Engineer: The target is TusB, a sulfurtransferase complex subunit from a Gammaproteobacteria bacterium. Its site combines a C-terminal strand, a neighbouring helix and several acidic side chains.

Target sequence: MSTLHTISKSPAKGLLSSCAPLLKQGDALMLLEDGVYYSYQNELDDLLAKGFEVYCLSEDLLARGPADKNLAESKLLDYEGFVDLCCEHDKLVNWF

Starting minibinder, 64 residues: GNPIVIKLSKNKKERLRQVRKFFIELLESRLEAMKGDRRSPDHRRRLAEVKKDFEKKLKELDGN

Here is the predicted structure of the unmutated complex.
């Protein structure tokens, strides 16, 4: 039915370009670890415009510094929110 | 890279159990990958705290 995709590596690893073609209506993207650096990349703009939900682990973003450069387009979750998000989907696909 | 795929149970309690076990394993793997890296001691400490919290919550879910 629906899939939650997670990305834990920085944009330099290019995993979003592998992940994005697999996203279907009802799927979501969760960013954690160095993946939070996507929060200020224009690559997320296209996904958001297509209606995909994009989430970011807030503590990972804050730990990496200039949170004021966050585009505010991704929705922030703590770890328990991340667990709840995983449980809302039928499948997890984890890119690391 | 090839992603790791996990198909979740339709049962809500078992689904939560699967997710917490997945997080424990993921955090364990990441902590192991960081053992030779002394550049991020605060990050390593935080990941260990989260793993410990999820282990506690898994035990509570299982009624142990």
């Amino acid at each position: 039915m629906s899939t939650l995709h997670t990305i834990s590596k920085s944009p330099a690893k290019g995993l979003l370009s592998s992940c994005a073609p697999l996203l279907k209506q009802g799927d979501a993207l969760m960013l954690l670890e160095d993946g939070v650096y996507y929060s200020y990349q224009n690559e997320l703009d296209d996904l958001l415009a297509k209606g995909f939900e994009v989430y970011c682990l807030s503590e990972d973003l804050l730990a990496r510094g200039p949170a004021d450069k966050n585009l505010a387009e991704s929705k922030l979750l703590d770890y328990e929110g991340f667990v709840d998000l995983c449980c809302e989907h039928d499948k997890l696909v984890n890119w690391f | 890279g090839n992603p790791i795929v996990i198909k979740l149970s339709k049962n809500k309690k078992e689904r939560l159990r699967q997710v917490r076990k997945f997080f424990i394993e993921l955090l364990e793997s990441r902590l192991e990958a960081m053992k030779g890296d002394r550049r991020s001691p605060d990050h390593r400490r935080r990941l260990a705290e989260v793993k410990k919290d999820f282990e506690k919550k898994l035990k509570e879910l299982d009624g142990n």

Analyst: The binder pairs its N-terminal strand with TusB's strand and lays two helices across the adjacent surface. All structures and changes in binding here are computed, with no measurement to confirm them. Each candidate is compared with the parent sequence, the best design so far.

Engineer: Suppose I introduce K7A, F22D and L47I. F22, in the first helix, rests against target L92 and N94, while K7 and L47 only graze TusB. What happens to binding?

Analyst: Predicted binding decreases sharply, and no reliable complex emerges. Putting a charge against a hydrophobic surface is a likely cause, though F22D isn't tested alone.

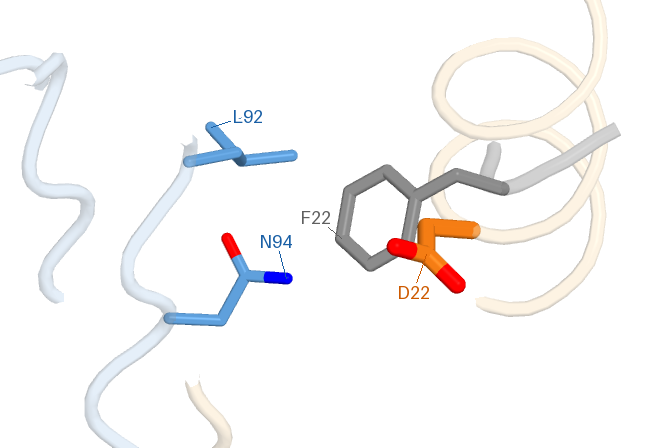
F22D beside target L92 and N94, with the old side chain gray, the new one orange and target residues blue. Throughout, dashed lines are the polar contacts of just the one model drawn; the text follows the consensus of the predictions, so the two can differ.

Engineer: Would P3S, R15L and K57P be a gain or a loss? P3 touches target V93 and W95; R15 and K57 form salt bridges with target D90 and E80, respectively.

Analyst: A large predicted loss, leaving the binder's placement uncertain. Leucine and proline cannot make those bridges, and proline may also distort the second helix.

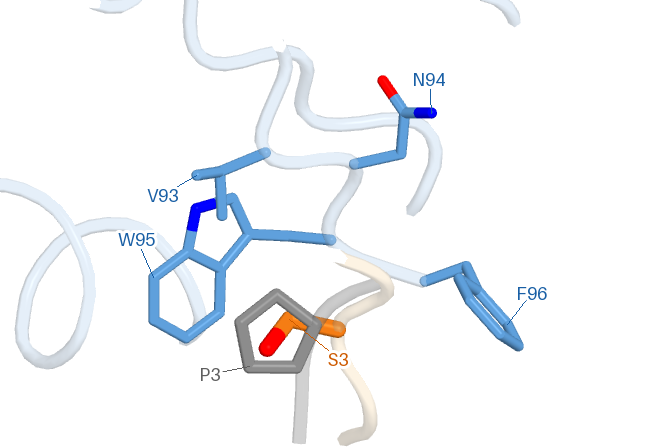
P3S with target V93, N94, W95 and F96.

Engineer: Loop residue L8 nestles against target D90 and L92. Is L8A expected to bind less well than the parent sequence?

Analyst: Yes, weaker binding is predicted. Alanine keeps the backbone hydrogen bond to target D90 but falls short of L92, suggesting that leucine's reach matters.

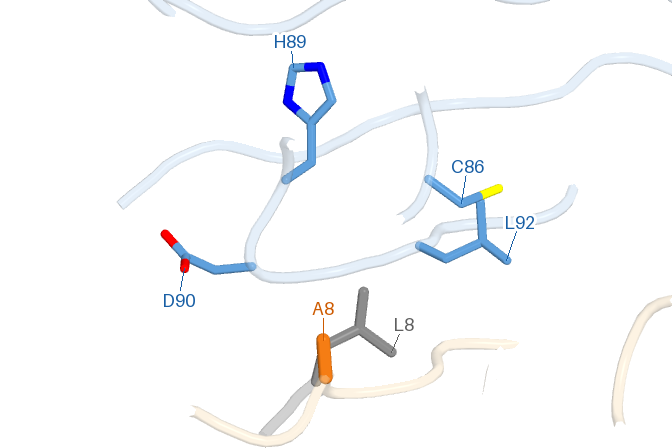
L8A with target C86, H89, D90 and L92.

Engineer: Is L8I with H43E and V50S a downgrade? Besides that loop leucine, it replaces H43, which hydrogen-bonds to target E33, and V50, which lies against target Y79.

Analyst: Yes, a large predicted downgrade. I8 and S50 retain their partners, while E43 pairs with target R64 but approaches the like-charged D60. Binder R15 and R46 lose their salt bridges, which may contribute.

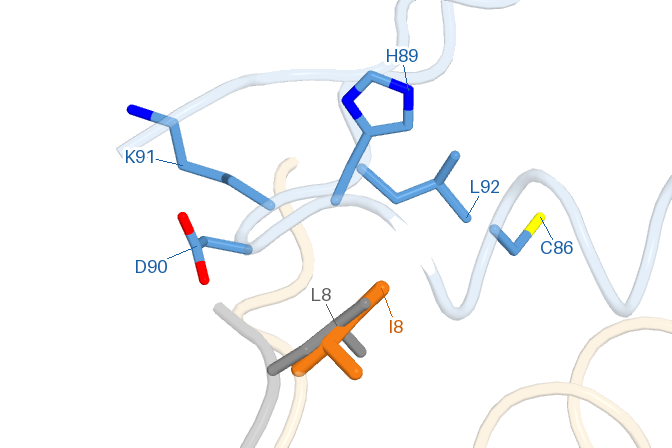
L8I with target C86, H89, D90, K91 and L92.

Engineer: Would ordering R15G, R46L and K57V give me a better binder? The old residues pair with target D90, E59 and E80, respectively.

Analyst: No, a worse one is predicted. G15 and V57 make no lasting contact, and L46 only brushes target E59. Removing positive partners from this acidic site probably explains the decline.

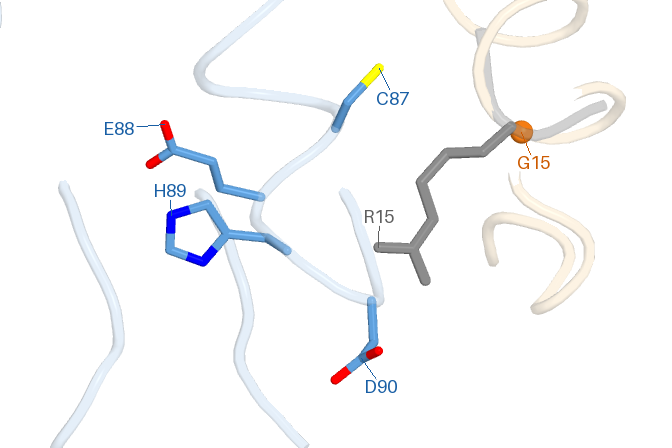
R15G with target C87, E88, H89 and D90.

Engineer: Should K7N, L8R and R30Y go into affinity maturation? K7 skims target D90 and K91, L8 holds target D90 and L92, and R30 bonds with target S8 and E33.

Analyst: No; they undermine predicted binding. N7 has no stable partner, and Y30 touches target S8, L32 and E33 without the polar bonds. R8 trades its backbone bond for a salt bridge to target D90, while binder R15 loses its own, so the arginines may compete.

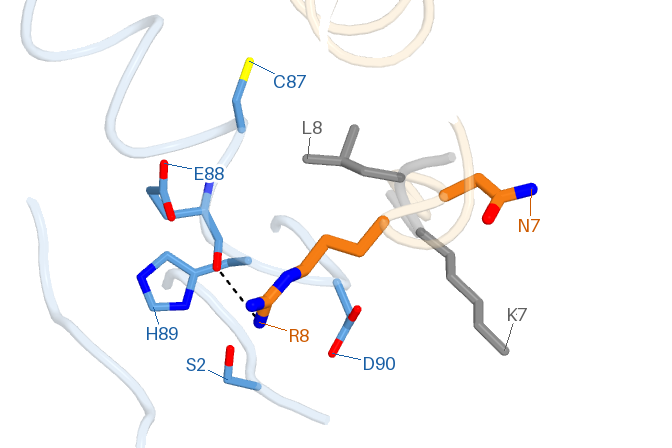
L8R and K7N with target S2, C87, E88, H89 and D90, the old binder overlaid on the new pose.

Engineer: R15, in the first helix, bridges to target D90 and hydrogen-bonds to the backbone of target C87 and H89. What happens with R15V alone?

Analyst: Modelled binding decreases. Valine merely leans on target C87, and binder V19 and F23 lose some packing. Arginine's long reach and charged, hydrogen-bonding tip appear valuable here.

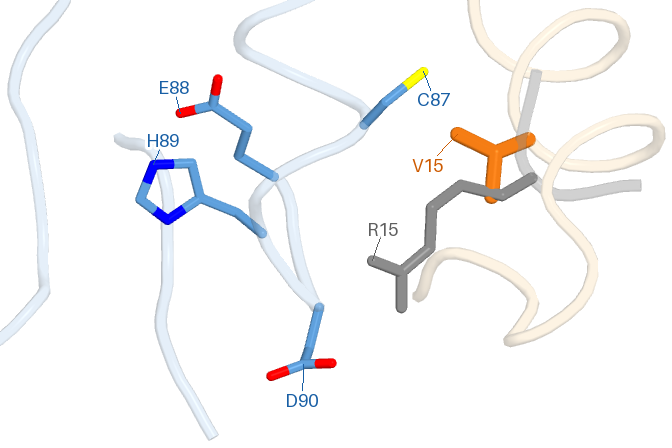
R15V with target C87, E88, H89 and D90.

Engineer: Are I6V, R15H and K57E a gain or a loss? I6 pairs with the backbone of target L92, R15 makes those same bonds, and K57 bridges to target E80.

Analyst: A predicted loss. V6 preserves the pairing. H15 reaches target C87 and H89 but not D90, and E57 lets go of target E80. Lost charge pairing is again plausible.

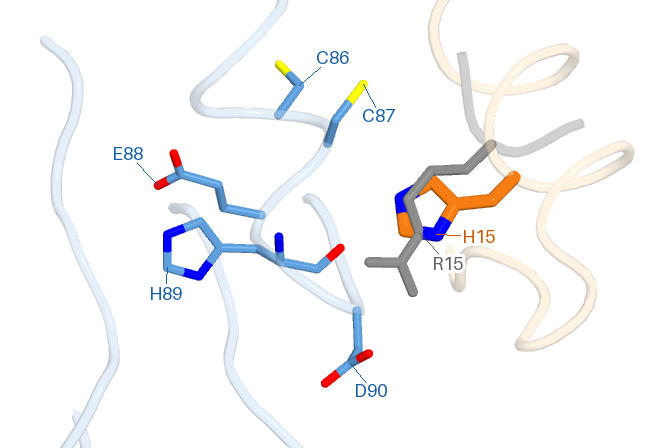
R15H with target C86, C87, E88, H89 and D90.

Engineer: Strand residue I4 pairs with the backbone of target N94 and touches F96. Is I4T expected to bind less well?

Analyst: No; better binding is expected, so I4T enters the parent sequence. Threonine keeps the pairing and packing, and binder I6 now rests on target L92. Threonine suits exposed strands, but the contacts don't clearly explain the gain.

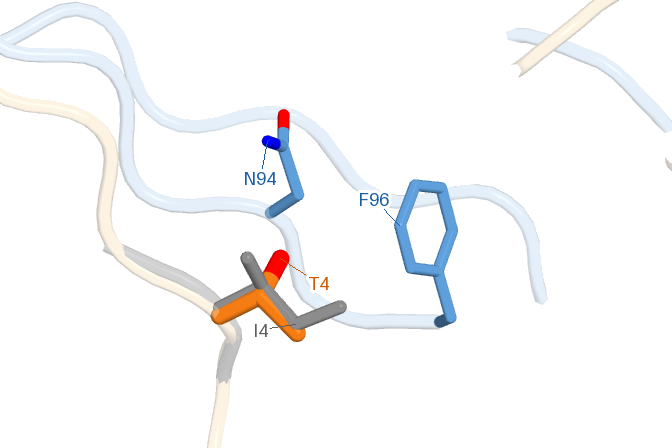
I4T with target N94 and F96.

Engineer: N2, at the strand's start, has no persistent contact with TusB. Should N2G be considered a downgrade?

Analyst: No, essentially a lateral move in the predictions, and it isn't adopted. Glycine finds no partner either, which probably explains it.

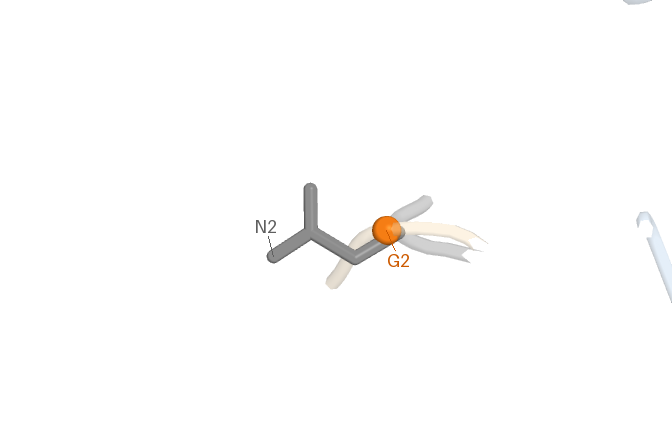
N2G, with no target residue near enough to draw.

Engineer: Would T4E, L16R and D53E give me a better binder? T4 meets target N94 and F96, L16 touches target C87, and D53 sits near the like-charged target E80.

Analyst: No, an equivalent one is predicted, so the parent sequence stands. E4 keeps its contacts, R16 adds a salt bridge to target D84, and E53 clears target E80. The bridge may be too exposed to add much.

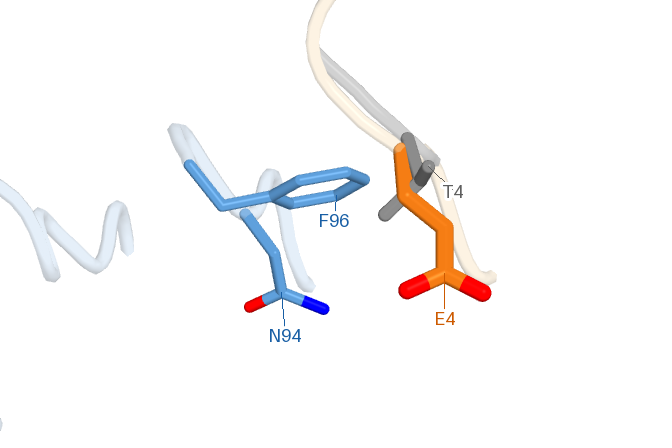
T4E with target N94 and F96.

Engineer: Should L16V, L27R and L47F go forward? L16 touches target C87, while L27 and L47 now lie against target Y79.

Analyst: No; they badly undermine computed binding. V16 hardly reaches target C87, F47 disengages, and R27 turns to target E33 and D60, while binder R30 loses its bonds to target D60 and Y79. The new salt bridges apparently cannot repay uncovering that tyrosine.

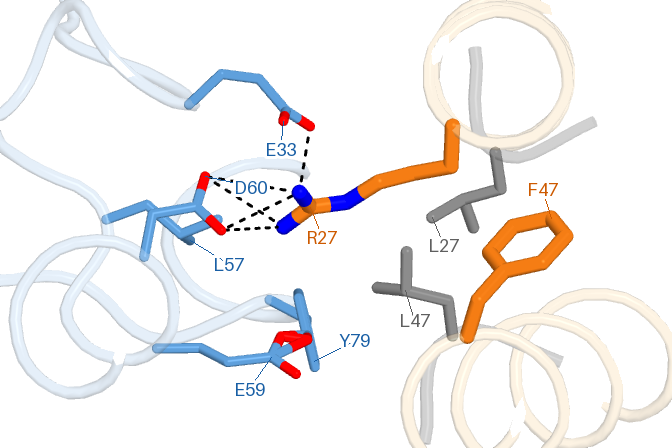
L27R and L47F with target E33, L57, E59, D60 and Y79.

Engineer: Suppose I combine N2G, P3V and I6K. N2 is free, P3 touches target V93 and W95, and I6 both pairs with and rests on target L92. What happens?

Analyst: Predicted binding increases, and this candidate becomes the parent sequence. G2 gains a backbone hydrogen bond to target F96, V3 touches target W95, and K6 keeps the pairing. Since N2G alone is neutral, replacing proline may let the strand pair further, though P3V isn't isolated.

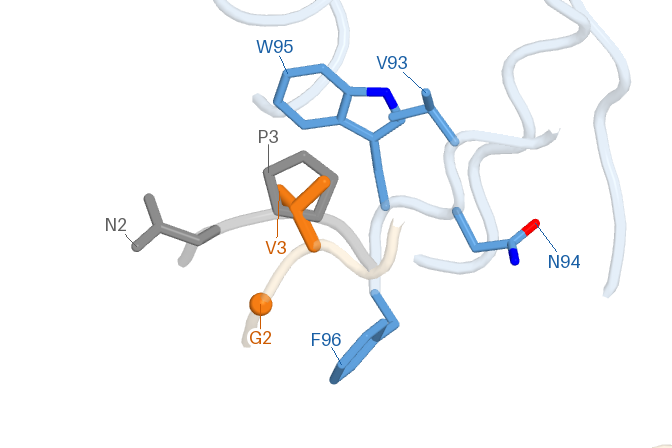
P3V and N2G with target V93, N94, W95 and F96.

Engineer: Would V3S, L47T and F54Y be a gain or a loss? V3 contacts target W95, L47 meets target Y79, and F54 covers target Y79, E80 and V83.

Analyst: A large predicted loss, with no dependable bound arrangement. Each mutation adds a hydroxyl to a nonpolar side chain at the interface, where shedding water could be costly.

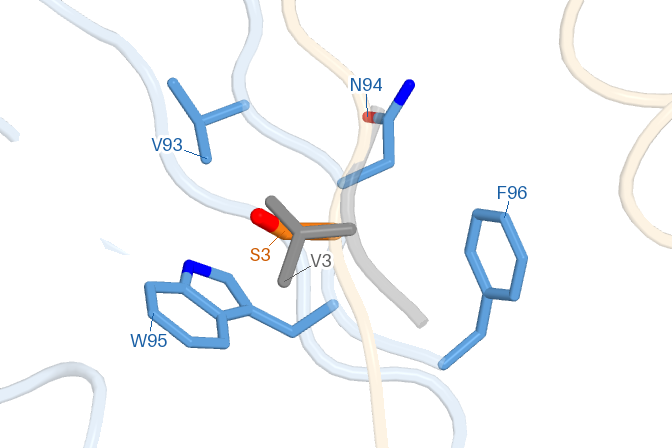
V3S with target V93, N94, W95 and F96.

Engineer: Is a candidate with G1F, L8Y and L27W expected to bind less well? G1 grazes target F96, L8 sits on target D90 and L92, and L27 on target Y79.

Analyst: Yes, much weaker binding is predicted. F1 reaches target L15 and W95, and Y8 and W27 keep their partners. However, binder F23 and R30 lose target Y79, so the added bulk may crowd the interface.

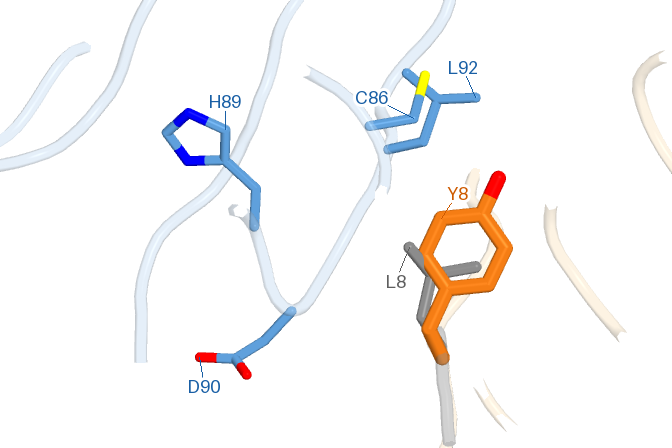
L8Y with target C86, H89, D90 and L92.

Engineer: Is V5I with L26F and R46E a downgrade? V5 touches target K91 and V93, L26 scarcely reaches target L32, and R46 bridges to target E59.

Analyst: Yes, a steep predicted downgrade. I5 keeps its contacts and F26 settles on target L32, but E46 loses the bridge. Charge reversal is one suspect, and crowding by phenylalanine another.

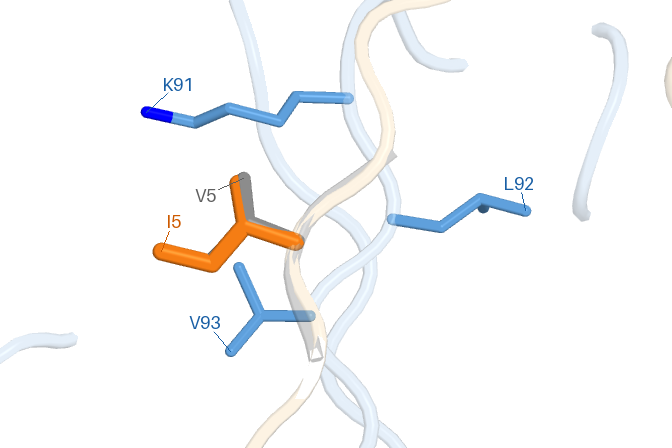
V5I with target K91, L92 and V93.

Engineer: G2 pairs with the backbone of target F96. Would ordering G2E give me a better binder?

Analyst: No, an equivalent binder is expected, so glycine stays. Glutamate adds some packing on target F96 and keeps the backbone bond, which apparently doesn't require glycine.

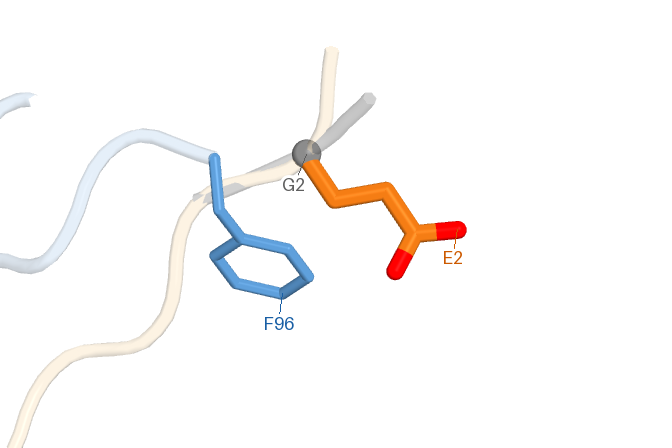
G2E with target F96.

Engineer: Should F23V, R30K and H43D go into affinity maturation? F23 touches target Y79, F82, V83 and C86. R30 bonds with target E33, D60 and Y79 but lies near target R64, and H43 touches target A63.

Analyst: Yes; they boost predicted binding and join the parent sequence. V23 keeps target F82 and V83, while binder F22 gains target F82 and L92. K30 retains its bonds to target D60 and Y79 and avoids R64; D43 has no lasting contact. Better packing or less repulsion could be responsible, but the mutations aren't separated.

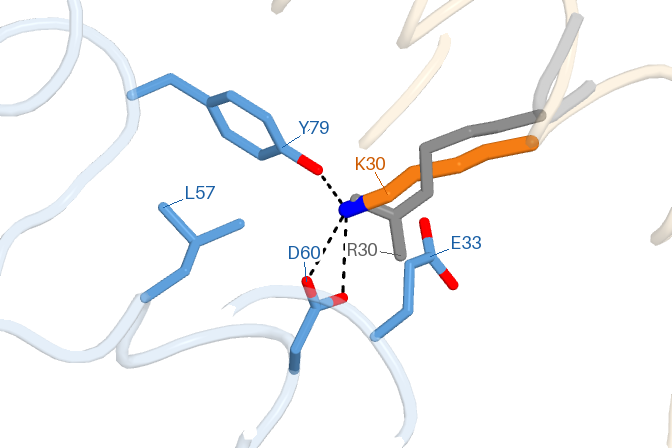
R30K with target E33, L57, D60 and Y79.

Engineer: A33, in the first helix, makes no sustained contact with TusB. What happens with A33S?

Analyst: Predicted binding stays put, and alanine remains. Serine doesn't engage TusB either, so the position probably lies outside the interface.

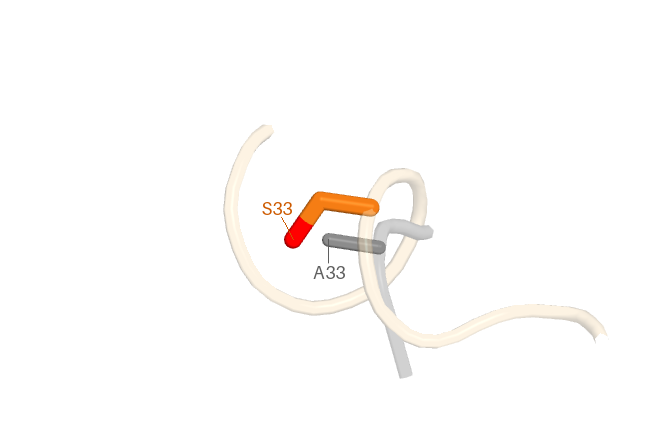
A33S, with no target residue near enough to draw.

Engineer: Which design is best overall?

Analyst: The one carrying N2G, P3V, I4T, I6K, F23V, R30K and H43D. It is predicted to bind far better than the start, with a confidently modelled interface.

Final sequence: GGVTVKKLSKNKKERLRQVRKFVIELLESKLEAMKGDRRSPDDRRRLAEVKKDFEKKLKELDGN

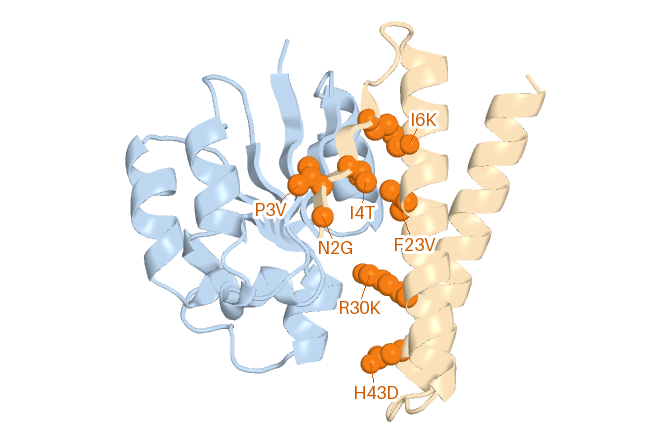
The final complex, with the target pale blue, the binder pale orange and side chains that differ from the start as orange spheres.

Engineer: What does TusB want from a binder?

Analyst: The predictions favor a strand and loop paired along target D90 to F96, with valine at binder position 3, threonine at 4 and leucine at 8. They favor arginine at 15, bonding to target C87, H89 and D90, and positive side chains at 30, 46 and 57, facing target D60, E59 and E80.

Hydrophobic binder residues carry the middle: V19, F22 and V23 cover the patch around target F82, V83 and L92, while L27, L47, V50 and F54 surround target Y79. The predictions disfavor polar or bulkier replacements in that core, shortening binder L8, and removing the positive partners. Most of this evidence comes from combined mutations, so the preferences at binder positions 4, 8 and 15, each tested alone, are the best supported.